The target was a UPF0033 domain-containing protein from Pseudomonadota. Its site was a mostly helical surface with an adjoining loop, and the binder was a 120-residue nanobody.

Target sequence: MKEINLERLLCPMPVIKTQNALRGMQSGEQLKVICTDPGTMHDIPAWCKVNDYILVEAKQVEDKYQFVIEVK

Starting nanobody: QWQLVESGGGLVQAGGSLRLSCTASGFTFSTYPMAWYRQTAGNEREWVAFILDDGFALYAKSVKGRFTISRDNAKNTVYLQMNSLKPEDTAVYYCATIELISGDRYETHWGQGTPVTVSS

The two are predicted to dock like this:
């Protein structure tokens, strides 16, 4: 599973890099995204919903926010 | 070369409205994200609003519900509609775009800024 580390990046950078990483991916592939900006718990799910990506997981582990996104 | 030129700043009373514009050249505007930042003296630039090439928009908490970002790709222009302005919105407003470079690096390209003063 492809993983990108977006720790210490503030809005809007996590959404921009997530979009870029997903553009090269095929249907059924998953991307793991690791963030520290608490705003990402709203922003990444909202972006996924609008762009029809499957948000497989969104969770907070201590000071990190982790997402698993699947390309339809 | 990438150029961003802001306009529309000025002096306005609290509760009023302004619309900022930013015209871009030197890159394929329609495929790049656009953003507005603002800066007060002695502070770092603060992100205000952001719009992706697909139209997805995000706002800083301090401006959500009052400011609206939009883009017109045919005119290579991004806008910031600022309503219900407060004295704390006083700042120099900068248009920006973000160029992703190979690896994890990126570069932010800035306009020269347009000053906004909101008087009480």

The site combined nonpolar target residues, including P12, M13, V15, I16 and W47, with polar ones such as K17, Q19, R23 and D43. Numbering is sequential along each chain rather than by an antibody scheme, and every replacement was in the binder. All structures and effects on binding came from computational prediction, not laboratory measurement.

## Round 1: D53T and I98L

In CDR2, D53 hydrogen-bonded to target Q19 and formed a salt bridge with R23, while I98 in CDR3 lay against target M13 and I16. With D53T and I98L, predicted affinity worsened greatly. No reliable complex emerged. Losing the salt bridge was a plausible cause, although neither replacement was tested alone.

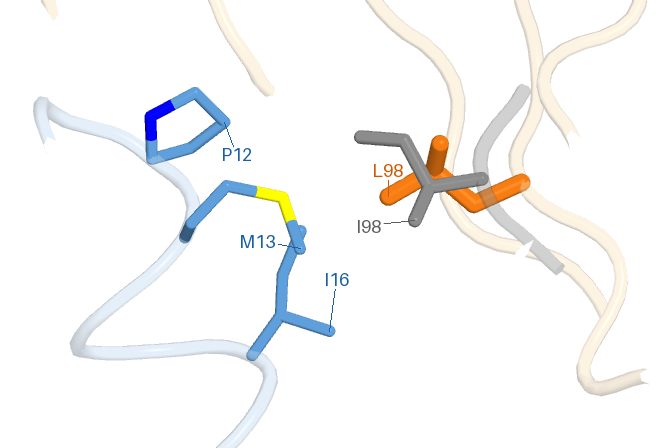
I98L beside target P12, M13 and I16, with the old side chain gray, the new one orange and target residues blue. In every panel, a dashed line is a polar contact in that particular model; the text goes by what most predictions agree on, which may be fewer bonds.

## Round 2: I98V and S102G

I98V shortened the side chain touching target M13 and I16, and S102G altered a CDR3 residue without a stable contact. Against the running best, predicted binding was judged worse. V98 reached only target M13, suggesting that valine was too short, though glycine may also have loosened the loop.

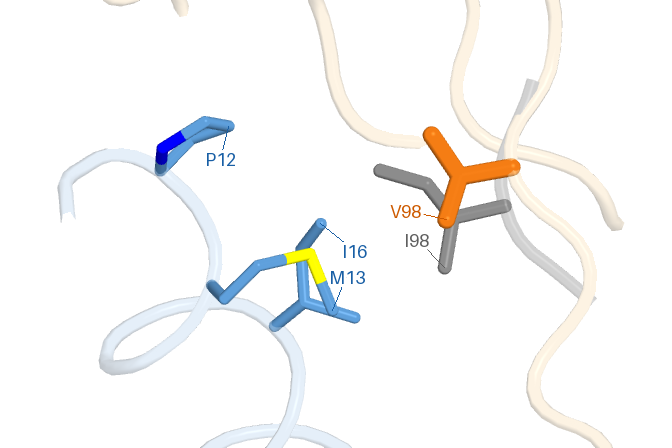
I98V with target P12, M13 and I16.

## Round 3: D53A and L100Y

D53A removed the carboxylate facing target Q19 and R23, and L100Y enlarged a CDR3 residue resting on target I16 and N20. The pair rendered the modelled binder far less sticky. It could not be placed with confidence, again possibly because target R23 had lost its acidic partner.

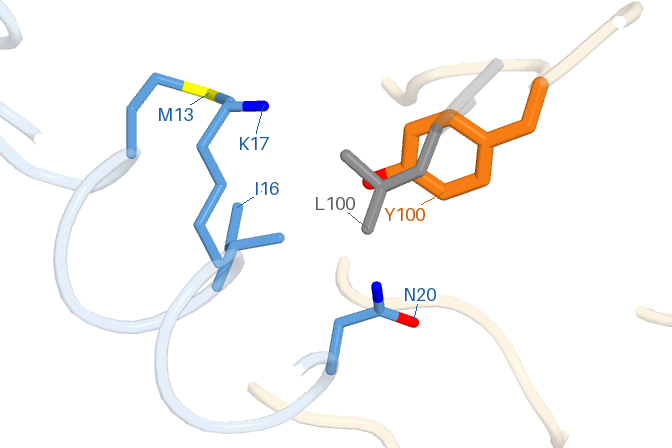
L100Y laid onto the earlier design's pose, with target M13, I16, K17 and N20.

## Round 4: D104K and Y106R

These CDR3 replacements changed D104, which made a backbone hydrogen bond with target K17, and Y106, which covered target M13. Set against the running best, the variant's computed binding was far inferior. Its pose was uncertain, but the added positive charge may have repelled target K17.

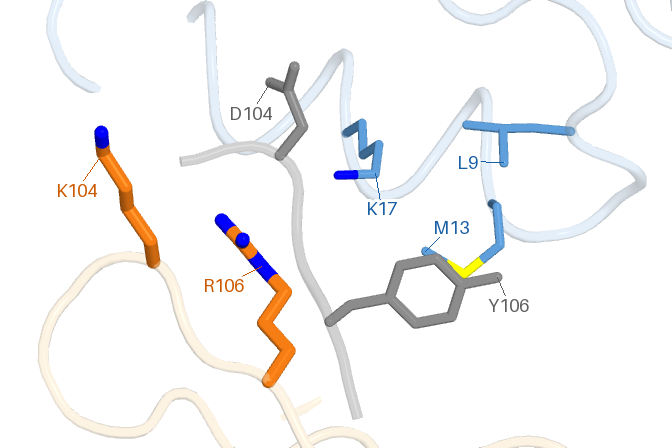
Y106R and D104K laid onto the earlier design's pose, with target L9, M13 and K17.

## Round 5: L100W and Y106I

Tryptophan replaced L100 against target I16 and N20, and isoleucine replaced Y106 against target M13. Predicted affinity worsened. Both positions kept their partners and W100 added target K17, but binder D54 lost target Q19 and binder I98 lost target M13. The bulky indole may have shifted the fit.

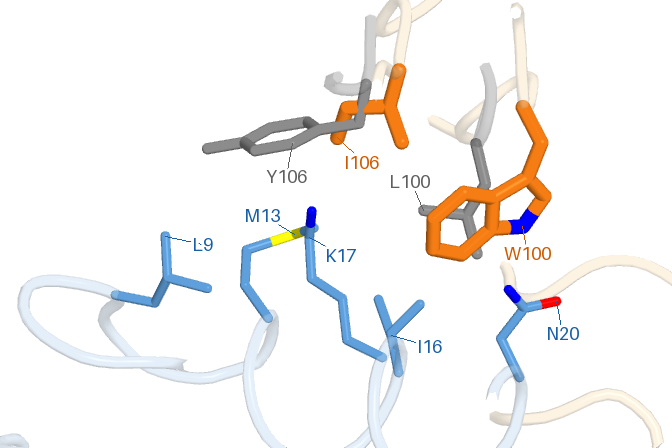
L100W and Y106I with target L9, M13, I16, K17 and N20.

## Round 6: L52Y and D54S

Both replacements fell in CDR2, where L52 contacted target I16, Q19 and W47, and D54 hydrogen-bonded to target Q19. Modelled binding was judged much worse than that of the running best. No dependable pose was obtained, so crowding by tyrosine and insufficient reach by serine remained conjectures.

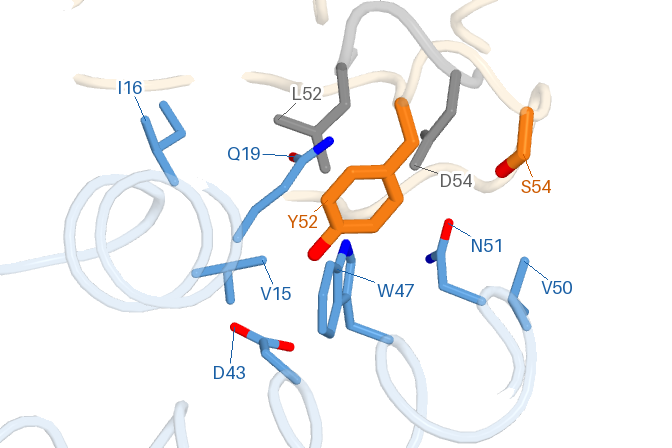
L52Y and D54S with nearby target residues, including I16, Q19 and W47.

## Round 7: D54E and R105D

D54E lengthened the acid bonded to target Q19, and R105D reversed a CDR3 charge that had no consistent partner. Together they made the binder stickier in the prediction, and the variant became the running best. E54 hydrogen-bonded to target W47 and N51, while D105 grazed target K17. Longer reach, better charge matching or both could have contributed.

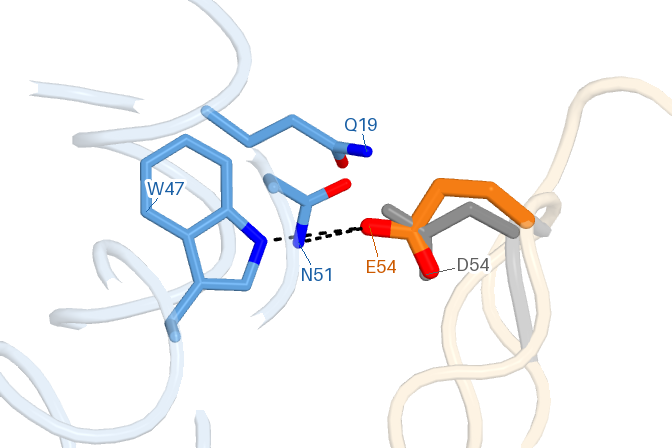
D54E with target Q19, W47 and N51.

## Round 8: E54Y and L58N

E54Y replaced the acid bonded to target W47 and N51, and L58N made a CDR2 contact with target D43 polar. Predicted binding was far inferior to that of the running best. Y54 kept those bonds and N58 bonded to target D43, but binder L52 lost target Q19 and W47, and framework W47 lost target P12. Accommodating the ring may have disturbed the surrounding packing.

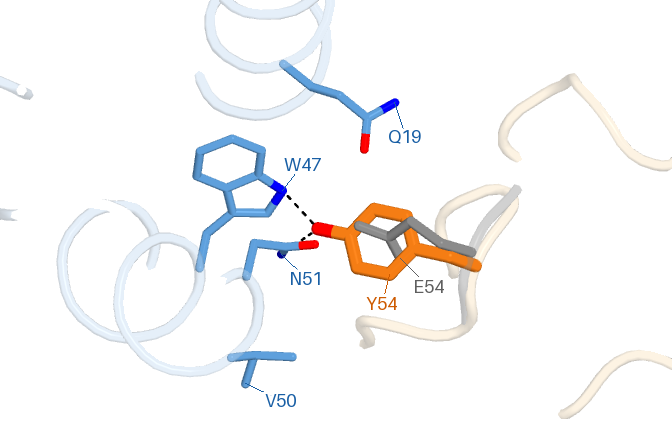
E54Y with target Q19, W47, V50 and N51.

## Round 9: L58S and Y106F

Serine replaced L58 against target D43, and Y106F removed the hydroxyl from the ring on target M13. Predicted affinity improved greatly, and both replacements were carried forward. S58 hydrogen-bonded to target D43 and F106 stayed on target M13, although some packing elsewhere was lost. A small hydroxyl probably suited the carboxylate better than leucine did, and phenylalanine may have suited the methionine, but their effects were not separated.

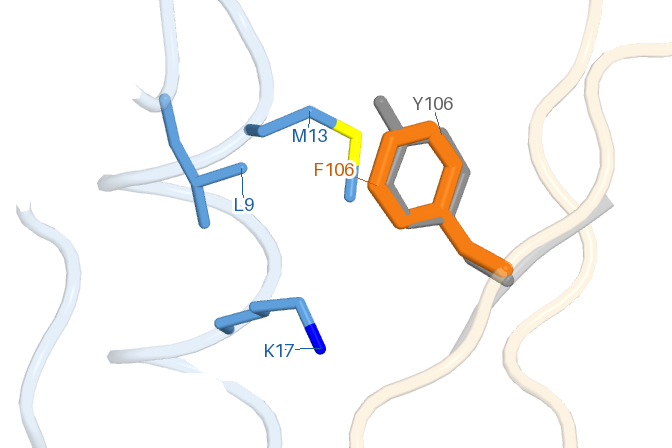
Y106F with target L9, M13 and K17.

## Round 10: E54Y and D104G

Tyrosine again replaced E54, the partner of target W47 and N51, while glycine replaced D104, which had a backbone bond to target K17. Computed binding was judged much worse than that of the running best. The model found no trustworthy arrangement. Lost negative charge, added bulk or a more flexible CDR3 could have been responsible.

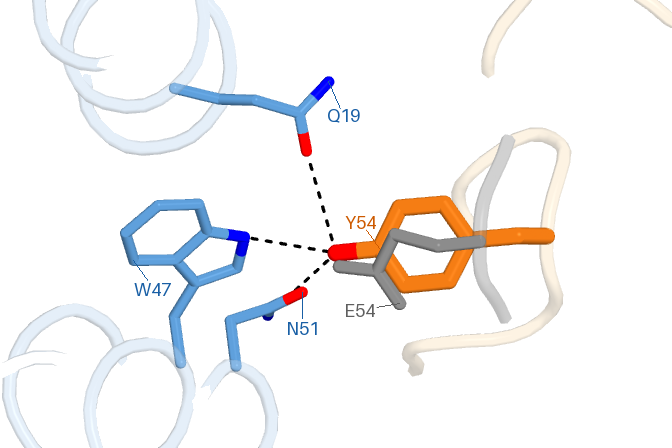
E54Y with target Q19, W47 and N51.

## Round 11: P33I and F106K

P33I changed the CDR1 proline touching target I16, and F106K replaced the ring on target M13. The pair left the modelled binder far less sticky. Yet I33 kept target I16 and added P12, and K106 still met target M13. The contacts did not explain the decline, though a positive charge near target K17 may have been unfavorable.

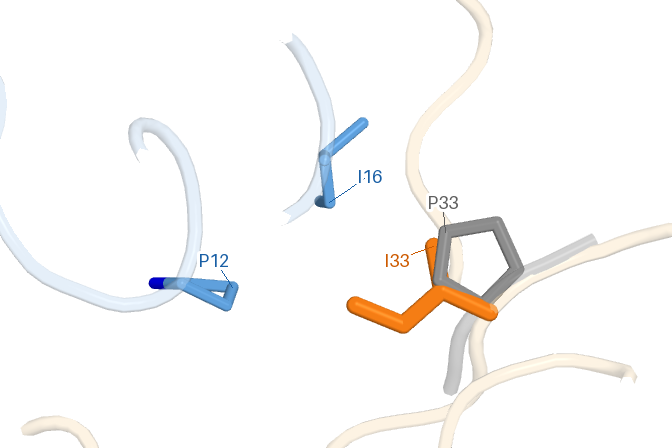
P33I with target P12 and I16.

## Round 12: T31D and F50V

T31D changed a CDR1 residue with no lasting contact, and F50V shrank a CDR2 residue lying on target P12 and V15. Predicted binding proved superior, making this variant the running best. D31 remained unengaged and binder V50 touched only target P12. Framework W47 regained target P12 and binder F56 regained target V15, although binder L52 loosened from target W47. The smaller valine may have let its aromatic neighbors settle closer.

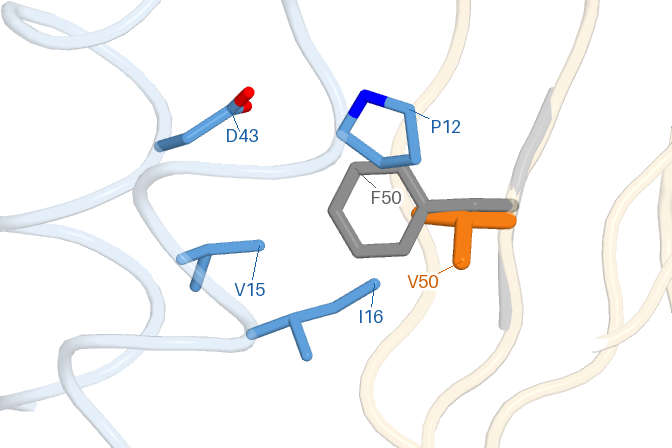
F50V with target P12, V15, I16 and D43.

## Round 13: V50F and E54N

V50F restored the ring beside target P12, and E54N replaced an acid that by now bonded to target Q19, W47 and N51. Expected affinity worsened sharply. F50 recovered target V15, but N54 lacked the bond to target W47. The shorter, neutral amide and renewed bulk at binder position 50 may both have mattered.

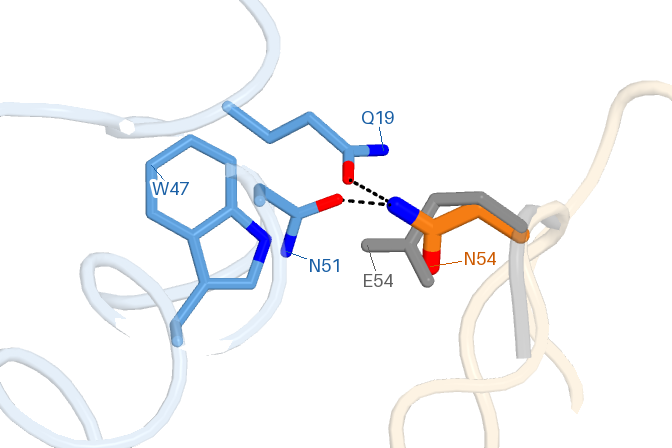
E54N with target Q19, W47 and N51.

## Round 14: L52F and L100F

Phenylalanine replaced both L52, which only brushed target V15, I16, Q19 and W47, and L100, which rested on target I16 and N20. Against the running best, modelled binding was judged worse. F52 packed more fully and F100 added target K17, among other gains. However, binder E54 lost target W47 and binder F56 lost target V15 and D43, suggesting that the rings displaced more useful interactions.

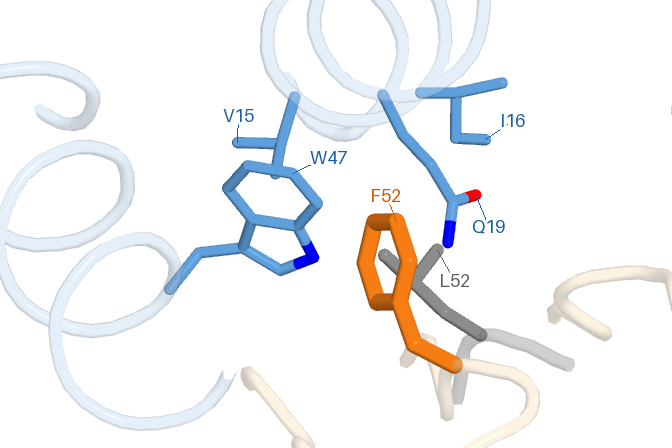
L52F with target V15, I16, Q19 and W47.

## Round 15: V50F and E54Q

V50F again enlarged the residue on target P12, while E54Q neutralized the partner of target Q19, W47 and N51. These rendered the binder much less sticky in the prediction. F50 added target V15, and Q54 bonded only to target Q19 and N51. Because glutamine matches glutamate in length, the carboxylate itself may have mattered, although V50F confounded the comparison.

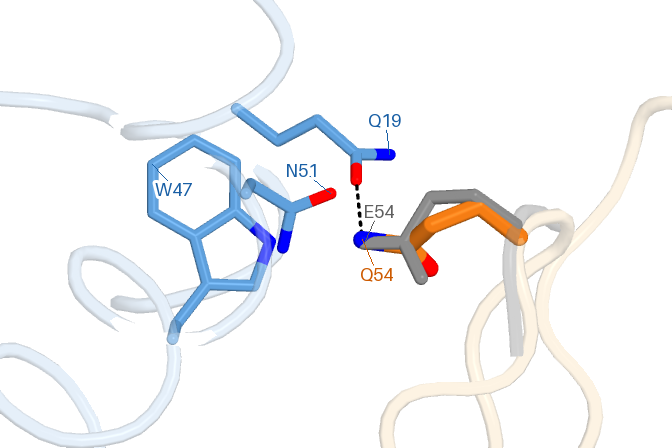
E54Q with target Q19, W47 and N51.

## Round 16: D105E and F106V

D105E extended the acid that skimmed target K17, and F106V reduced the side chain on target M13. Computed binding was about indistinguishable from that of the running best, which was retained. E105 had no stable contact and V106 still touched target M13, suggesting that this contact did not require a ring.

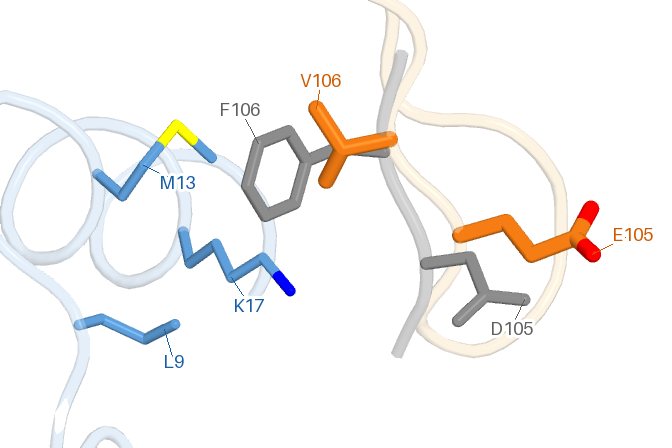
F106V and D105E with target L9, M13 and K17.

## Round 17: L52V and D53E

L52V shortened a residue in light contact with target V15, I16, Q19 and W47, and D53E lengthened the partner of target Q19 and R23. Predicted affinity fell steeply. E53 preserved the hydrogen bond and salt bridge, while V52 grazed only target Q19 and W47. These modest changes did not account for so large a decline.

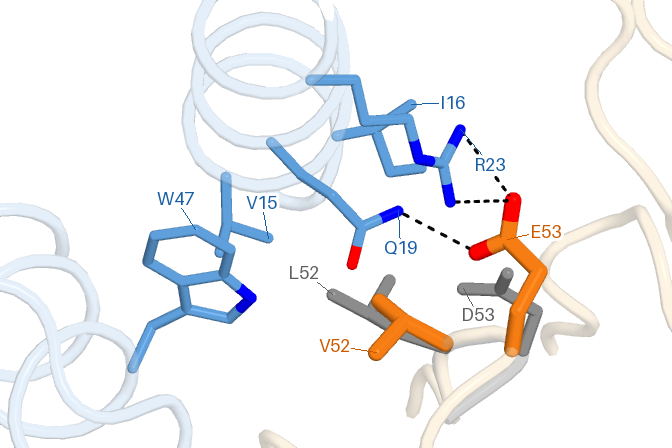
D53E and L52V with target V15, I16, Q19, R23 and W47.

## Round 18: L52S and E54T

Small polar residues replaced L52, loosely touching the patch around target I16, and E54, bonded to target Q19, W47 and N51. Expected binding was judged far worse than that of the running best. No pose could be assigned reliably. The replacements plausibly removed both nonpolar cover and hydrogen-bonding reach.

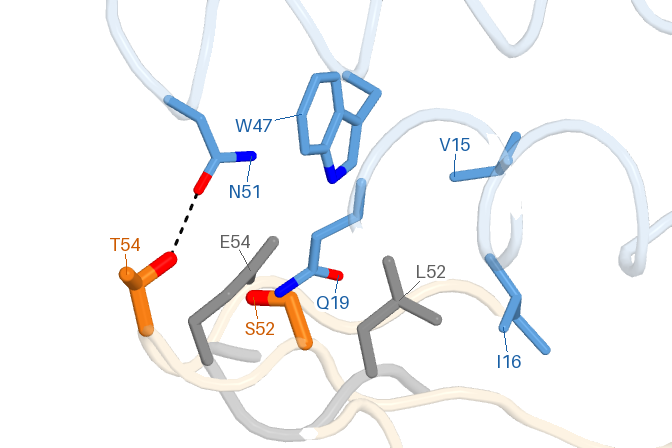
E54T and L52S with target V15, I16, Q19, W47 and N51.

## Round 19: V50I and I98P

V50I enlarged the residue on target P12, and I98P replaced the one spanning target M13 and I16. The pair made the modelled binder less sticky. I50 added target I16, but P98 scarcely reached it and lost target M13, and binder L100 also left target I16. New contacts from binder G103 and F106 suggested that proline had rearranged CDR3.

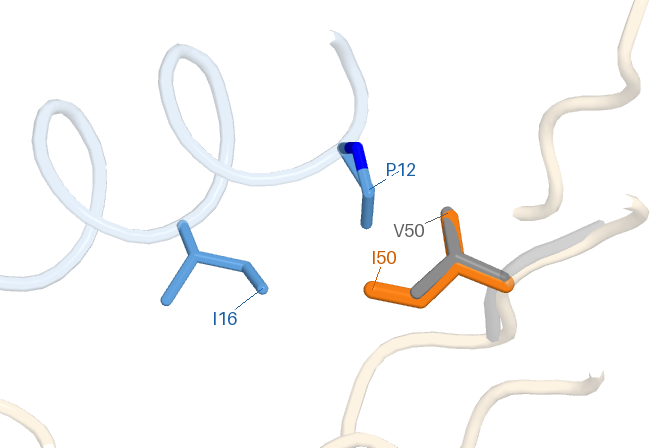
V50I with target P12 and I16.

## Final design and target preferences

The best design overall came from round 12 and carried T31D, F50V, D54E, L58S, R105D and Y106F. Its predicted binding was far better than that of the starting nanobody, and its interface was modelled with confidence.

Final sequence: QWQLVESGGGLVQAGGSLRLSCTASGFTFSDYPMAWYRQTAGNEREWVAVILDEGFASYAKSVKGRFTISRDNAKNTVYLQMNSLKPEDTAVYYCATIELISGDDFETHWGQGTPVTVSS

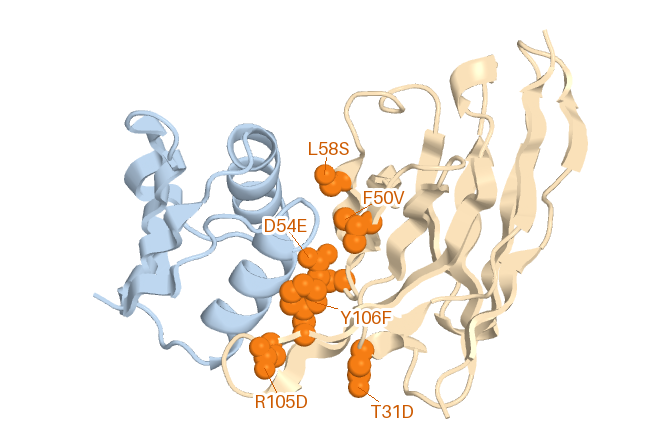
The whole final complex, with the target pale blue, the binder pale orange and side chains that differ from the start as orange spheres.

The predictions favored a CDR2 with closely matched polar groups: aspartate at 53 for target Q19 and R23, glutamate at 54 for target Q19, W47 and N51, and serine at 58 for target D43. In CDR3, they favored an acidic stretch near target K17, where binder D104 made a backbone hydrogen bond. Because replacements came in pairs, these individual preferences remained inferences.

Nonpolar side chains carried the rest of the interface. Binder W47 and V50 covered target P12, binder P33, I98 and L100 surrounded target I16, and binder F56 lay across target V15, D43, A46 and W47. Leucine remained preferred at binder position 52, while either phenylalanine or valine at 106 appeared to suit target M13.

The predictions disfavored variants that removed the acids at binder positions 53 or 54, put positive charge at 104 or 106, changed the isoleucine at 98, or placed aromatic rings at 50, 52, 54 or 100. Larger side chains often gained local contacts while their neighbors lost others, so the modelled preference was for moderate size that preserved the surrounding fit.